Mutating a nanobody against a Bacillales thioredoxin

The starting design was a 117-residue nanobody (VHH) modelled against thioredoxin from Bacillales, on a site made mostly of loops with a short stretch of helix.

Target sequence: MEAVTTLTALQDRIADSDQLLVYVSHPTCSVCHSLKPQVEEMLTEFPDIEAVAIDSDQVPEIAGAYSIFTVPVVLFFLDGRETLRRARFVPIGELTHQLERLQEMRG

Starting nanobody: EVQLVESGGGLVQPGGSLTLSCAASGFTIRTSHMAWYRQAPGKKRELVAFITTSSRTAYMDSVKGRFTISRDNAKNSVYLQMNSLRAEDTAVYYCAAFDVVDGSESWGQGTLVTVSS

Backbone model:
């Protein structure tokens, strides 16, 4: 999962990607460390979804721009628009199902 | 037992300065991102300033260069230095803590800042 280190870079990826998952974490978040490999494994089932990781400590501006104040957060952007947001408790089975439904809705 | 208590609000003239303080008790702010929010009458609560656990900061555009957020983990406190105050800065200011280990959030009860000539 590619790391993004600035707000501008994140916004560029959101604008440039058809489907983008954004994984927001923090170095001291133990739940984030255990969840990230599960998200990466899940993404092998969705080859058309691009994914980026962002550190909430490194990029404090996401608090204002995307209302992200704690971790973990998973965002999904479809054609540049936020369509899914999961925070703190992210059961991977539910996330997988939600992504499958959003892809079906595209058509 | 967990509390955030804001202080330092008051009436100030345009162009003036105030320092807001936020003291935490019942928990340590060391593992929290800290923030100041404000809410003016009839408006939505908005993020003013944000400071991470490692003291990296972000500000809303209208306060950049005028406001400074800081933290003192040893005193378990967060501050907002407000300079060059304007009438549109009038609001109730709230301190918030967002713990990055357990995901908990805490809010203060607010302190009123009135900027009026």
């Amino acid at each position: 999962m590619e790391a993004v280190t600035t707000l501008t870079a994140l916004q560029d990826r959101i604008a440039d990607s058809d489907q983008l998952l954004v994984y927001v974490s923090h170095p001291t978040c133990s739940v984030c460390h255990s969840l990230k490999p599960q998200v990466e494994e899940m993404l092998t089932e969705f080859p058309d979804i691009e994914a980026v990781a962002i550190d909430s400590d490194q990029v404090p501006e996401i608090a204002g721009a995307y209302s992200i104040f704690t971790v973990p957060v998973v965002l999904f952007f479809l054609d540049g628009r936020e369509t899914l947001r999961r925070a703190r408790f992210v059961p991977i089975g539910e996330l997988t199902h939600q992504l499958e439904r959003l892809q079906e809705m595209r058509g | 037992e967990v509390q955030l208590v804001e202080s330092g609000g008051g009436l100030v003239q345009p162009g003036g300065s105030l320092t807001l303080s936020c003291a935490a008790s019942g928990f340590t702010i060391r593992t929290s991102h800290m923030a100041w929010y404000r809410q003016a009458p009839g408006k939505k609560r908005e993020l003013v300033a944000f400071i991470t656990t490692s003291s990296r900061t972000a500000y809303m555009d209208s306060v950049k260069g005028r406001f400074t957020i800081s933290r003192d983990n040893a005193k378990n406190s967060v501050y907002l230095q407000m300079n060059s105050l304007r009438a549109e800065d009038t609001a109730v200011y709230y301190c918030a803590a967002f713990d990055v280990v357990d995901g908990s959030e805490s809010w203060g009860q607010g302190t009123l800042v009135t900027v009026s000539s």

All structures and binding outcomes described here were computed, not measured. Residues are numbered sequentially along each chain, without an antibody numbering scheme.

The binder's CDR2 gathered around target Asp57, which took hydrogen bonds from Thr52, Thr53 and Ser54, while binder Phe50, Arg56 and Ala58 lay against target Pro60. His33 in CDR1 hydrogen-bonded to target Ser56. Binder Tyr37, Phe50 and Phe98 met target Phe69, and framework Leu47 rested on target Ala63. CDR3 touched target His26 and made backbone hydrogen bonds to target Thr70 and Arg88. Each mutant was built on and compared with the template, meaning the best design so far.

The first mutation was valine 100 to serine in CDR3, where the valine had rested against target His26. Predicted affinity turned out far lower, and the mutant could not be placed reliably on the target. The site probably needed valine's nonpolar surface, which a small, polar serine could not supply.

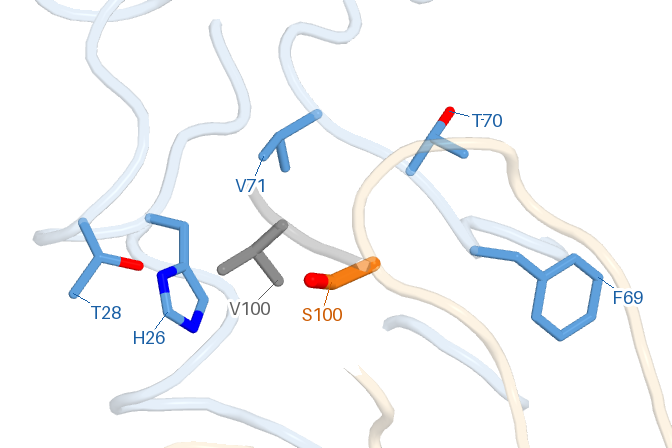
Valine 100 to serine, with the old side chain in gray, the new one in orange, and target residues including His26, Thr70 and Val71 in blue. Only one of the repeated predictions is pictured each time, with dashes for its possible hydrogen bonds; some don't hold up in repeat predictions, and the text doesn't count them.

In CDR1, histidine 33 to tyrosine replaced a residue that hydrogen-bonded to target Ser56 and leaned on Asp57. This mutant was predicted to bind less tightly than the template. The tyrosine kept the Ser56 bond and reached target His26, Phe69 and the Asp57 backbone, and binder Val100 gained backbone bonds to target Thr70 and Val71. However, binder Tyr37, Leu47 and Ser54 each lost a contact, suggesting that the larger ring shifted the whole nanobody.

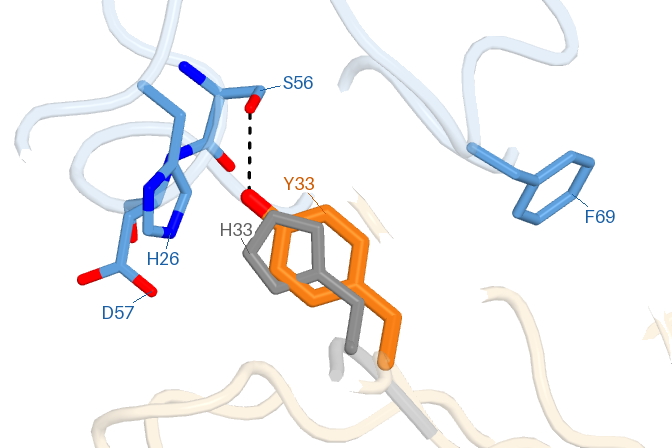
Histidine 33 to tyrosine, with target His26, Ser56, Asp57 and Phe69.

Threonine 52 to lysine altered a CDR2 residue that hydrogen-bonded to target Asp57 and fitted against both it and Pro60. The takeaway was that predicted binding deteriorated sharply. No dependable pose emerged, perhaps because a long lysine could not reproduce threonine's close fit, even with a charge complementary to the aspartate.

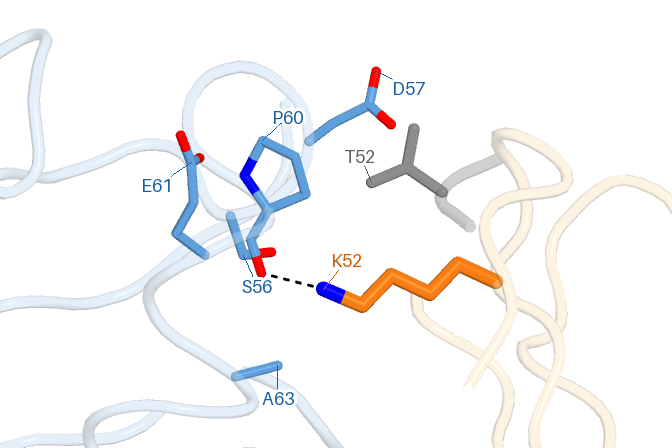
Threonine 52 to lysine, with target residues including Asp57, Pro60 and Glu61.

Further along CDR2, arginine 56 to asparagine exchanged a side chain that lay across target Gln58 and Pro60. The predicted effect on binding was favorable, and this mutant became the template. Asn56 stayed against Pro60 and hydrogen-bonded to both the backbone and side chain of target Asp57. Its short amide seemed well placed to join the polar network around that aspartate.

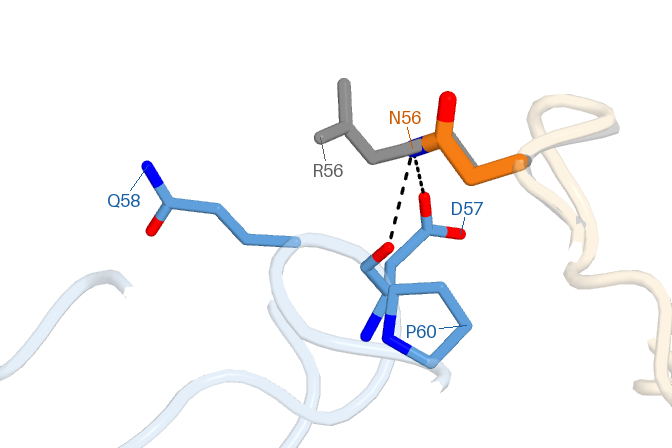
Arginine 56 to asparagine, with target Asp57, Gln58 and Pro60.

Glutamate 105 to leucine changed a CDR3 residue that only grazed target Arg88. Predicted binding was down against the template. The leucine found no lasting contact, and the mutation may have removed a useful long-range attraction between glutamate and arginine.

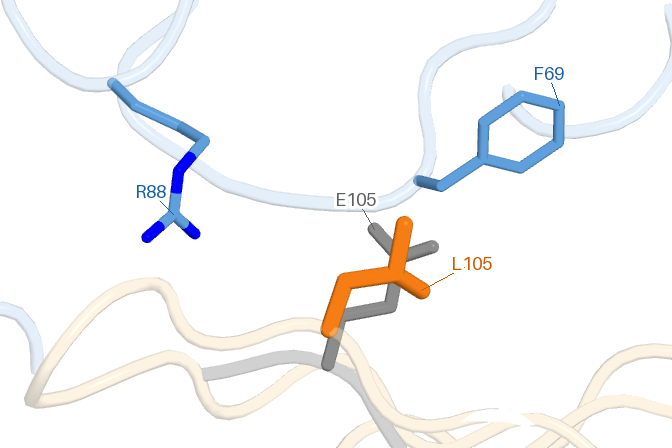
Glutamate 105 to leucine, with target Phe69 and Arg88.

Valine 101 to alanine shortened a CDR3 side chain that brushed target Thr28. Computed affinity came out essentially unchanged, and the template was kept. The alanine made no persistent contact, and binder His33 stopped leaning on target Asp57. The valine apparently contributed little.

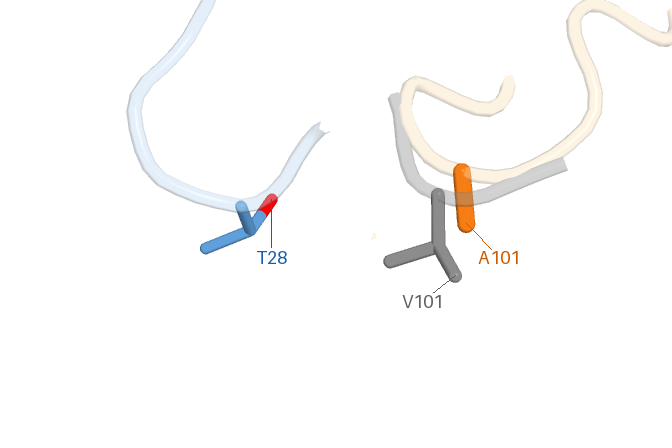
Valine 101 to alanine, beside target Thr28.

Threonine 52 to arginine returned to the CDR2 residue set against target Asp57 and Pro60. The mutant was expected to bind far less tightly than the template, and had no trustworthy pose. As with lysine, a long cationic side chain seemed unable to substitute for a compact one bearing a hydroxyl.

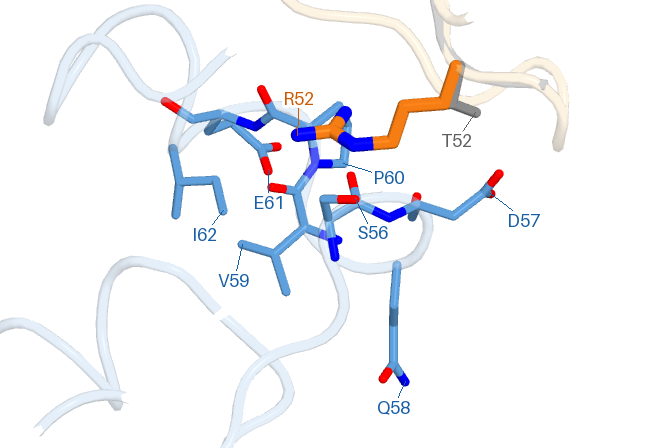
Threonine 52 to arginine, laid onto the template's pose, with target residues including Ser56, Asp57 and Pro60.

Threonine 52 to glycine removed that side chain altogether, along with the hydroxyl that bonded to target Asp57. Modelled binding deteriorated severely, again without a reliable placement. Crowding alone therefore could not account for all three mutants here. More likely, threonine's own hydrogen bond and snug fit were needed.

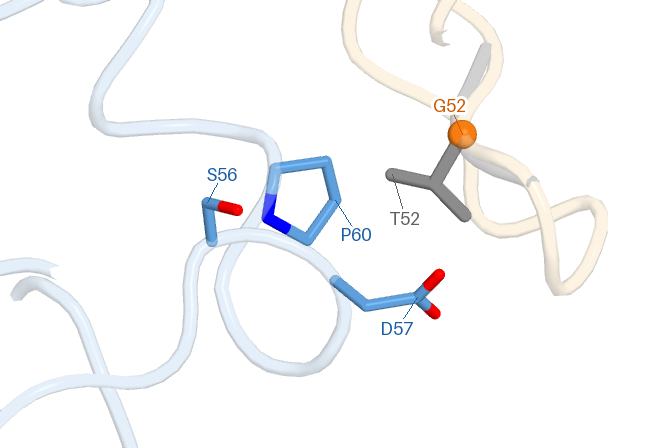
Threonine 52 to glycine, laid onto the template's pose, with target Ser56, Asp57 and Pro60.

In CDR3, phenylalanine 98 to histidine changed a ring that sat against target Phe69. The computed effect on binding was strongly favorable, and His98 joined Asn56 in the template. The histidine still met Phe69, while the backbone of binder Asp99 regained a hydrogen bond to target Thr70 that had been seen in the starting design. A smaller, more polar ring may have let the loop settle closer.

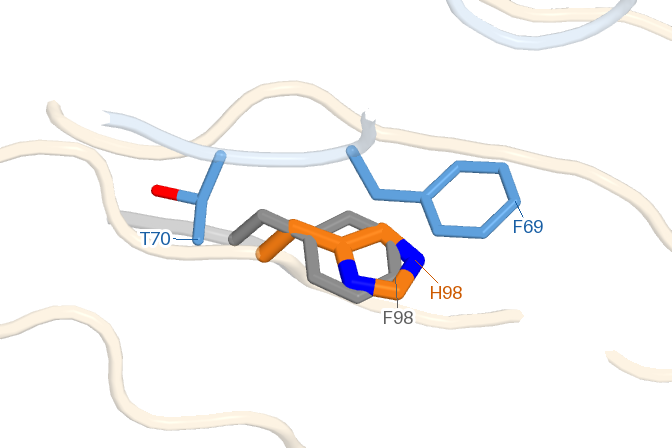
Phenylalanine 98 to histidine, with target Phe69 and Thr70.

Arginine 30 to serine involved a CDR1 residue with no sustained contact with the target. Predicted binding was about flat against the template, so the mutation was not carried forward. The serine also stayed clear, as would suit a position outside the interface.

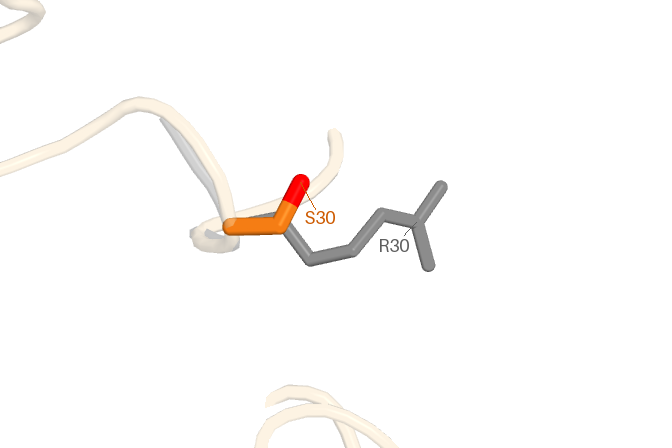
Arginine 30 to serine, with no target residue near enough to draw.

Alanine 58 to leucine enlarged a CDR2 residue that lay on the target helix at Pro60 and Glu61. Predicted affinity turned out lower. The leucine kept those contacts and added target Ala63, but binder Leu47 came off Ala63 and binder Tyr37 came off target Phe69. The extra bulk probably propped the framework away.

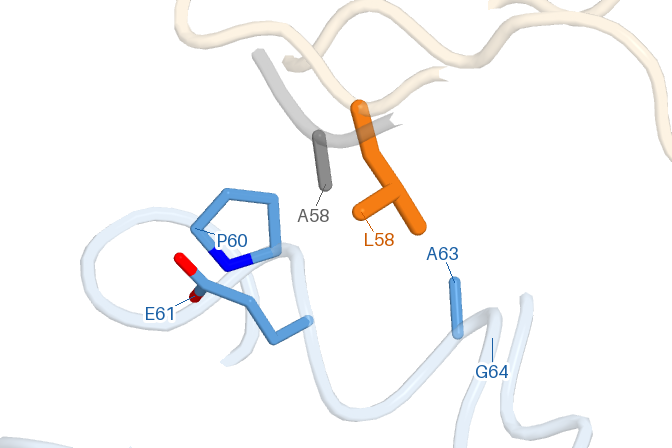
Alanine 58 to leucine, with target Pro60, Glu61, Ala63 and Gly64.

Alanine 58 to valine made a smaller enlargement at the same contact with target Pro60 and Glu61. This mutant was also predicted to bind less tightly than the template. The valine touched both residues, but binder Phe50 lost its contact with Pro60. Both larger side chains thus cost neighboring contacts, suggesting room for little more than a methyl group.

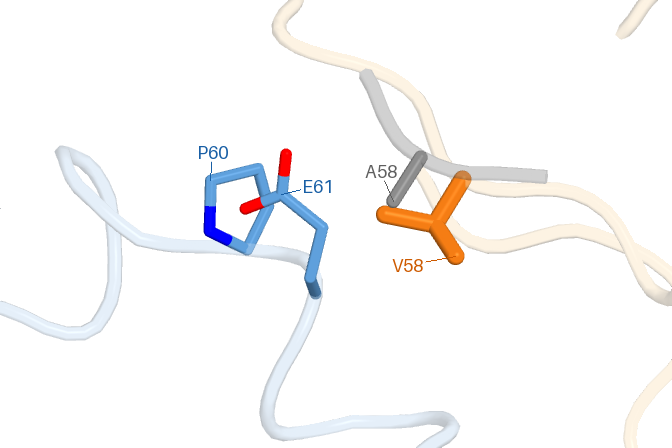
Alanine 58 to valine, with target Pro60 and Glu61.

Serine 54 to tyrosine replaced a CDR2 residue that bonded to target Asp57 through both backbone and side chain. Predicted binding improved, and Tyr54 entered the template alongside Asn56 and His98. The tyrosine kept the backbone bond and lay against target Asp57 and His26. Covering more of the surface around the aspartate apparently outweighed losing the serine's side-chain bond.

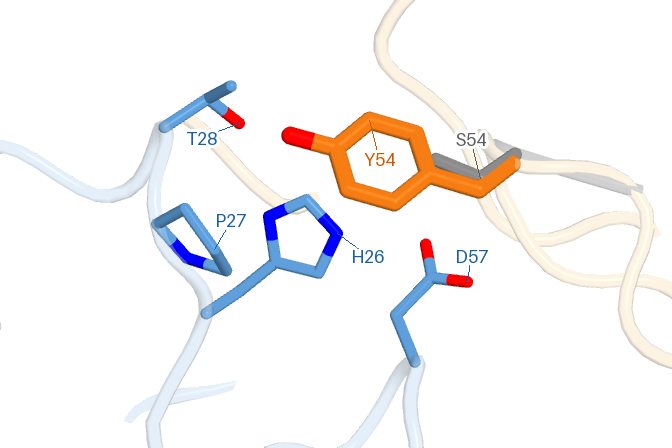
Serine 54 to tyrosine, with target His26, Pro27, Thr28 and Asp57.

Glycine 103 to tryptophan added a side chain where the CDR3 backbone hydrogen-bonded to target Arg88. The predicted effect on binding was strongly unfavorable. The tryptophan touched target Val71 and Arg88 and bonded to the Val71 backbone, but the original bond to Arg88 disappeared, as did the contact of binder His33 with target Asp57. The loop may have depended on glycine's small size or backbone freedom.

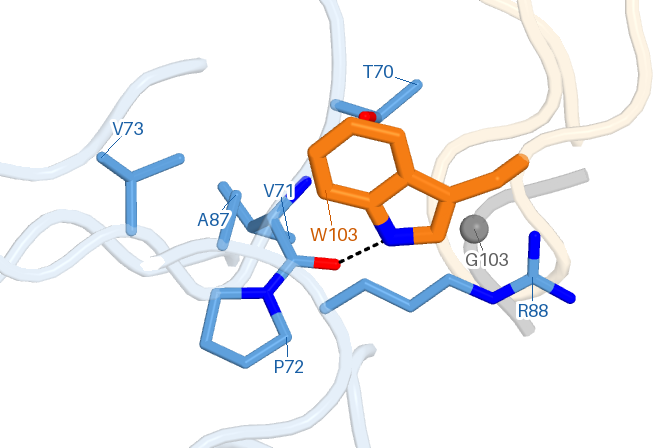
Glycine 103 to tryptophan, with target residues including Thr70, Val71 and Arg88.

Histidine 98 to tyrosine put another ring at the CDR3 contact with target Phe69. Computed binding was far down against the template. The tyrosine still met Phe69, but binder Asp99 lost its backbone bond to target Thr70, and binder Tyr54 left target His26. That bond was missing with phenylalanine just before His98 was introduced, and now with tyrosine, supporting the idea that the smaller ring seated CDR3 better.

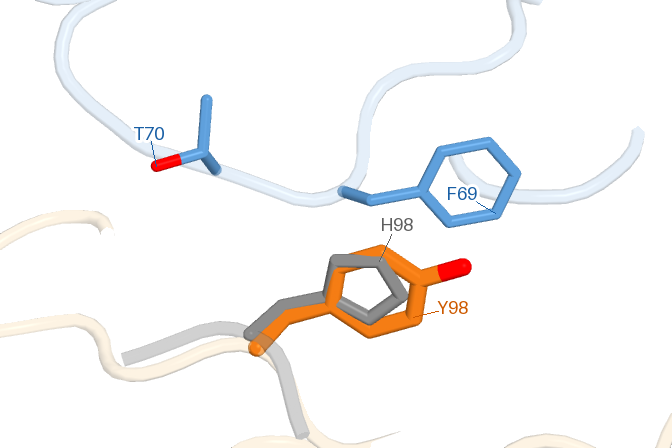
Histidine 98 to tyrosine, with target Phe69 and Thr70.

Tyrosine 54 to glutamine exchanged the CDR2 ring that lay on target His26 and Asp57. Predicted affinity turned out about the same, and the template kept Tyr54. The glutamine lost His26 but retained the backbone bond and close contact with Asp57, while binder His33 settled against target Ser56. An aromatic ring therefore seemed dispensable, provided the side chain still covered the aspartate.

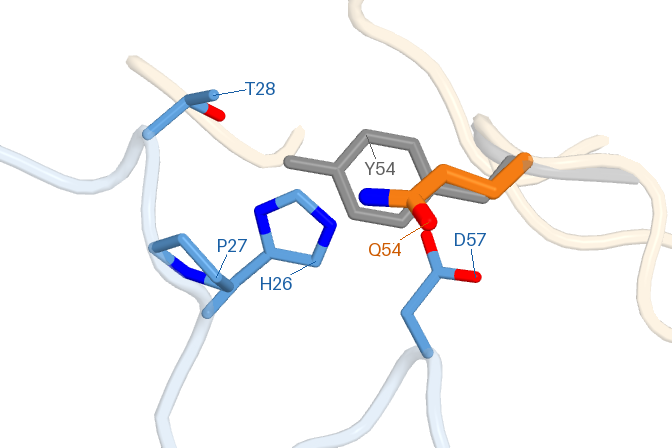
Tyrosine 54 to glutamine, with target His26, Pro27, Thr28 and Asp57.

Aspartate 99 to threonine changed the CDR3 residue whose backbone bonded to target Thr70. The mutant was expected to bind much less tightly than the template. The threonine only skimmed Thr70. Binder Tyr54, Val100 and Val101 gained contacts with target Pro27, Val71 and Cys29 respectively, but binder His33 lost target Ser56 and Asp57, and binder Tyr37 lost target Phe69. The aspartate may have maintained a loop shape that let the whole interface engage at once.

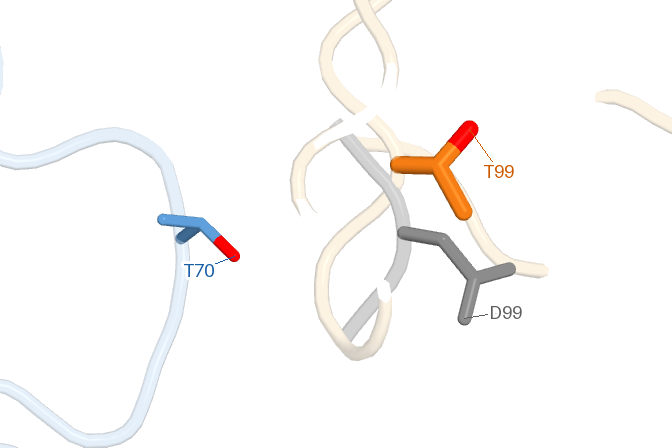
Aspartate 99 to threonine, beside target Thr70.

Threonine 57 to leucine altered a CDR2 residue in only glancing contact with target Pro60. Predicted binding deteriorated greatly, and the mutant had no convincing position on the target. So slight a contact did not explain the result, although the threonine may have supported the shape of CDR2.

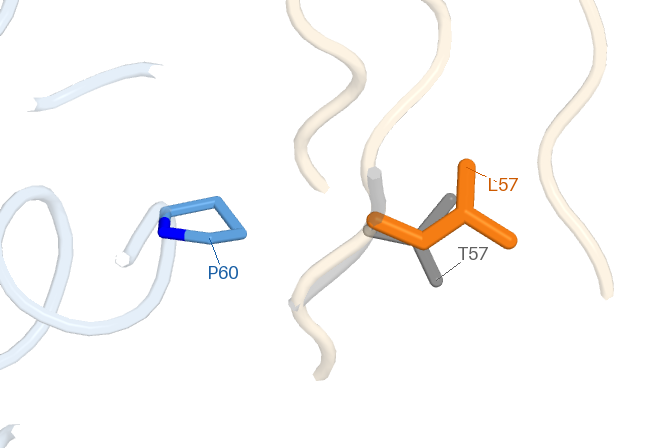
Binder threonine 57 to leucine, beside target Pro60.

The best design overall combined arginine 56 to asparagine, phenylalanine 98 to histidine and serine 54 to tyrosine. It was predicted to bind far better than the starting design, and its interface was modelled with confidence.

Final nanobody: EVQLVESGGGLVQPGGSLTLSCAASGFTIRTSHMAWYRQAPGKKRELVAFITTYSNTAYMDSVKGRFTISRDNAKNSVYLQMNSLRAEDTAVYYCAAHDVVDGSESWGQGTLVTVSS

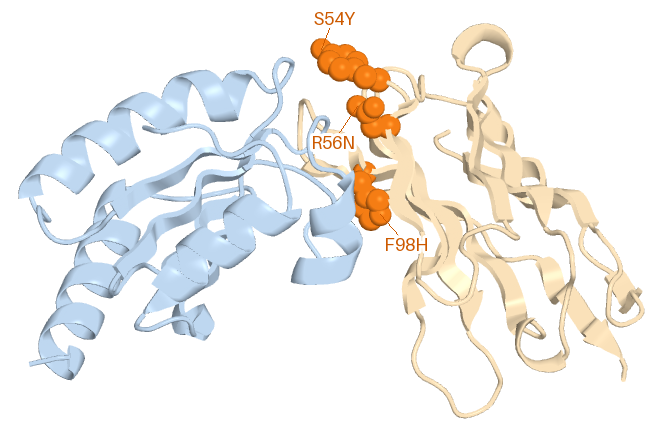
The final complex, with the target in pale blue, the binder in pale orange, and the side chains that differ from the start as orange spheres.

Against this target, the predictions favored a CDR2 that surrounded target Asp57 with short hydrogen-bonding side chains: Thr52, which tolerated none of the replacements tried, Asn56, and the untested Thr53. Binder position 54 did best with a side chain large enough to lie against the aspartate, either tyrosine or glutamine. At target Phe69 they favored histidine at binder position 98 over larger rings, with binder Tyr37, Leu47 and Phe50 staying seated on the patch formed by target Phe69 and Ala63. They also favored nonpolar Val100 against target His26, and small residues at binder positions 58 and 103.

The changes to avoid were added bulk at binder positions 33, 58 and 103, where larger side chains displaced existing contacts, and the replacements tried at binder Thr57, Asp99 and Glu105, which mattered more than their side-chain contacts suggested. Binder positions 30 and 101 tolerated smaller residues. Overall, predicted binding benefited from new contacts only when the rest of the interface stayed in place.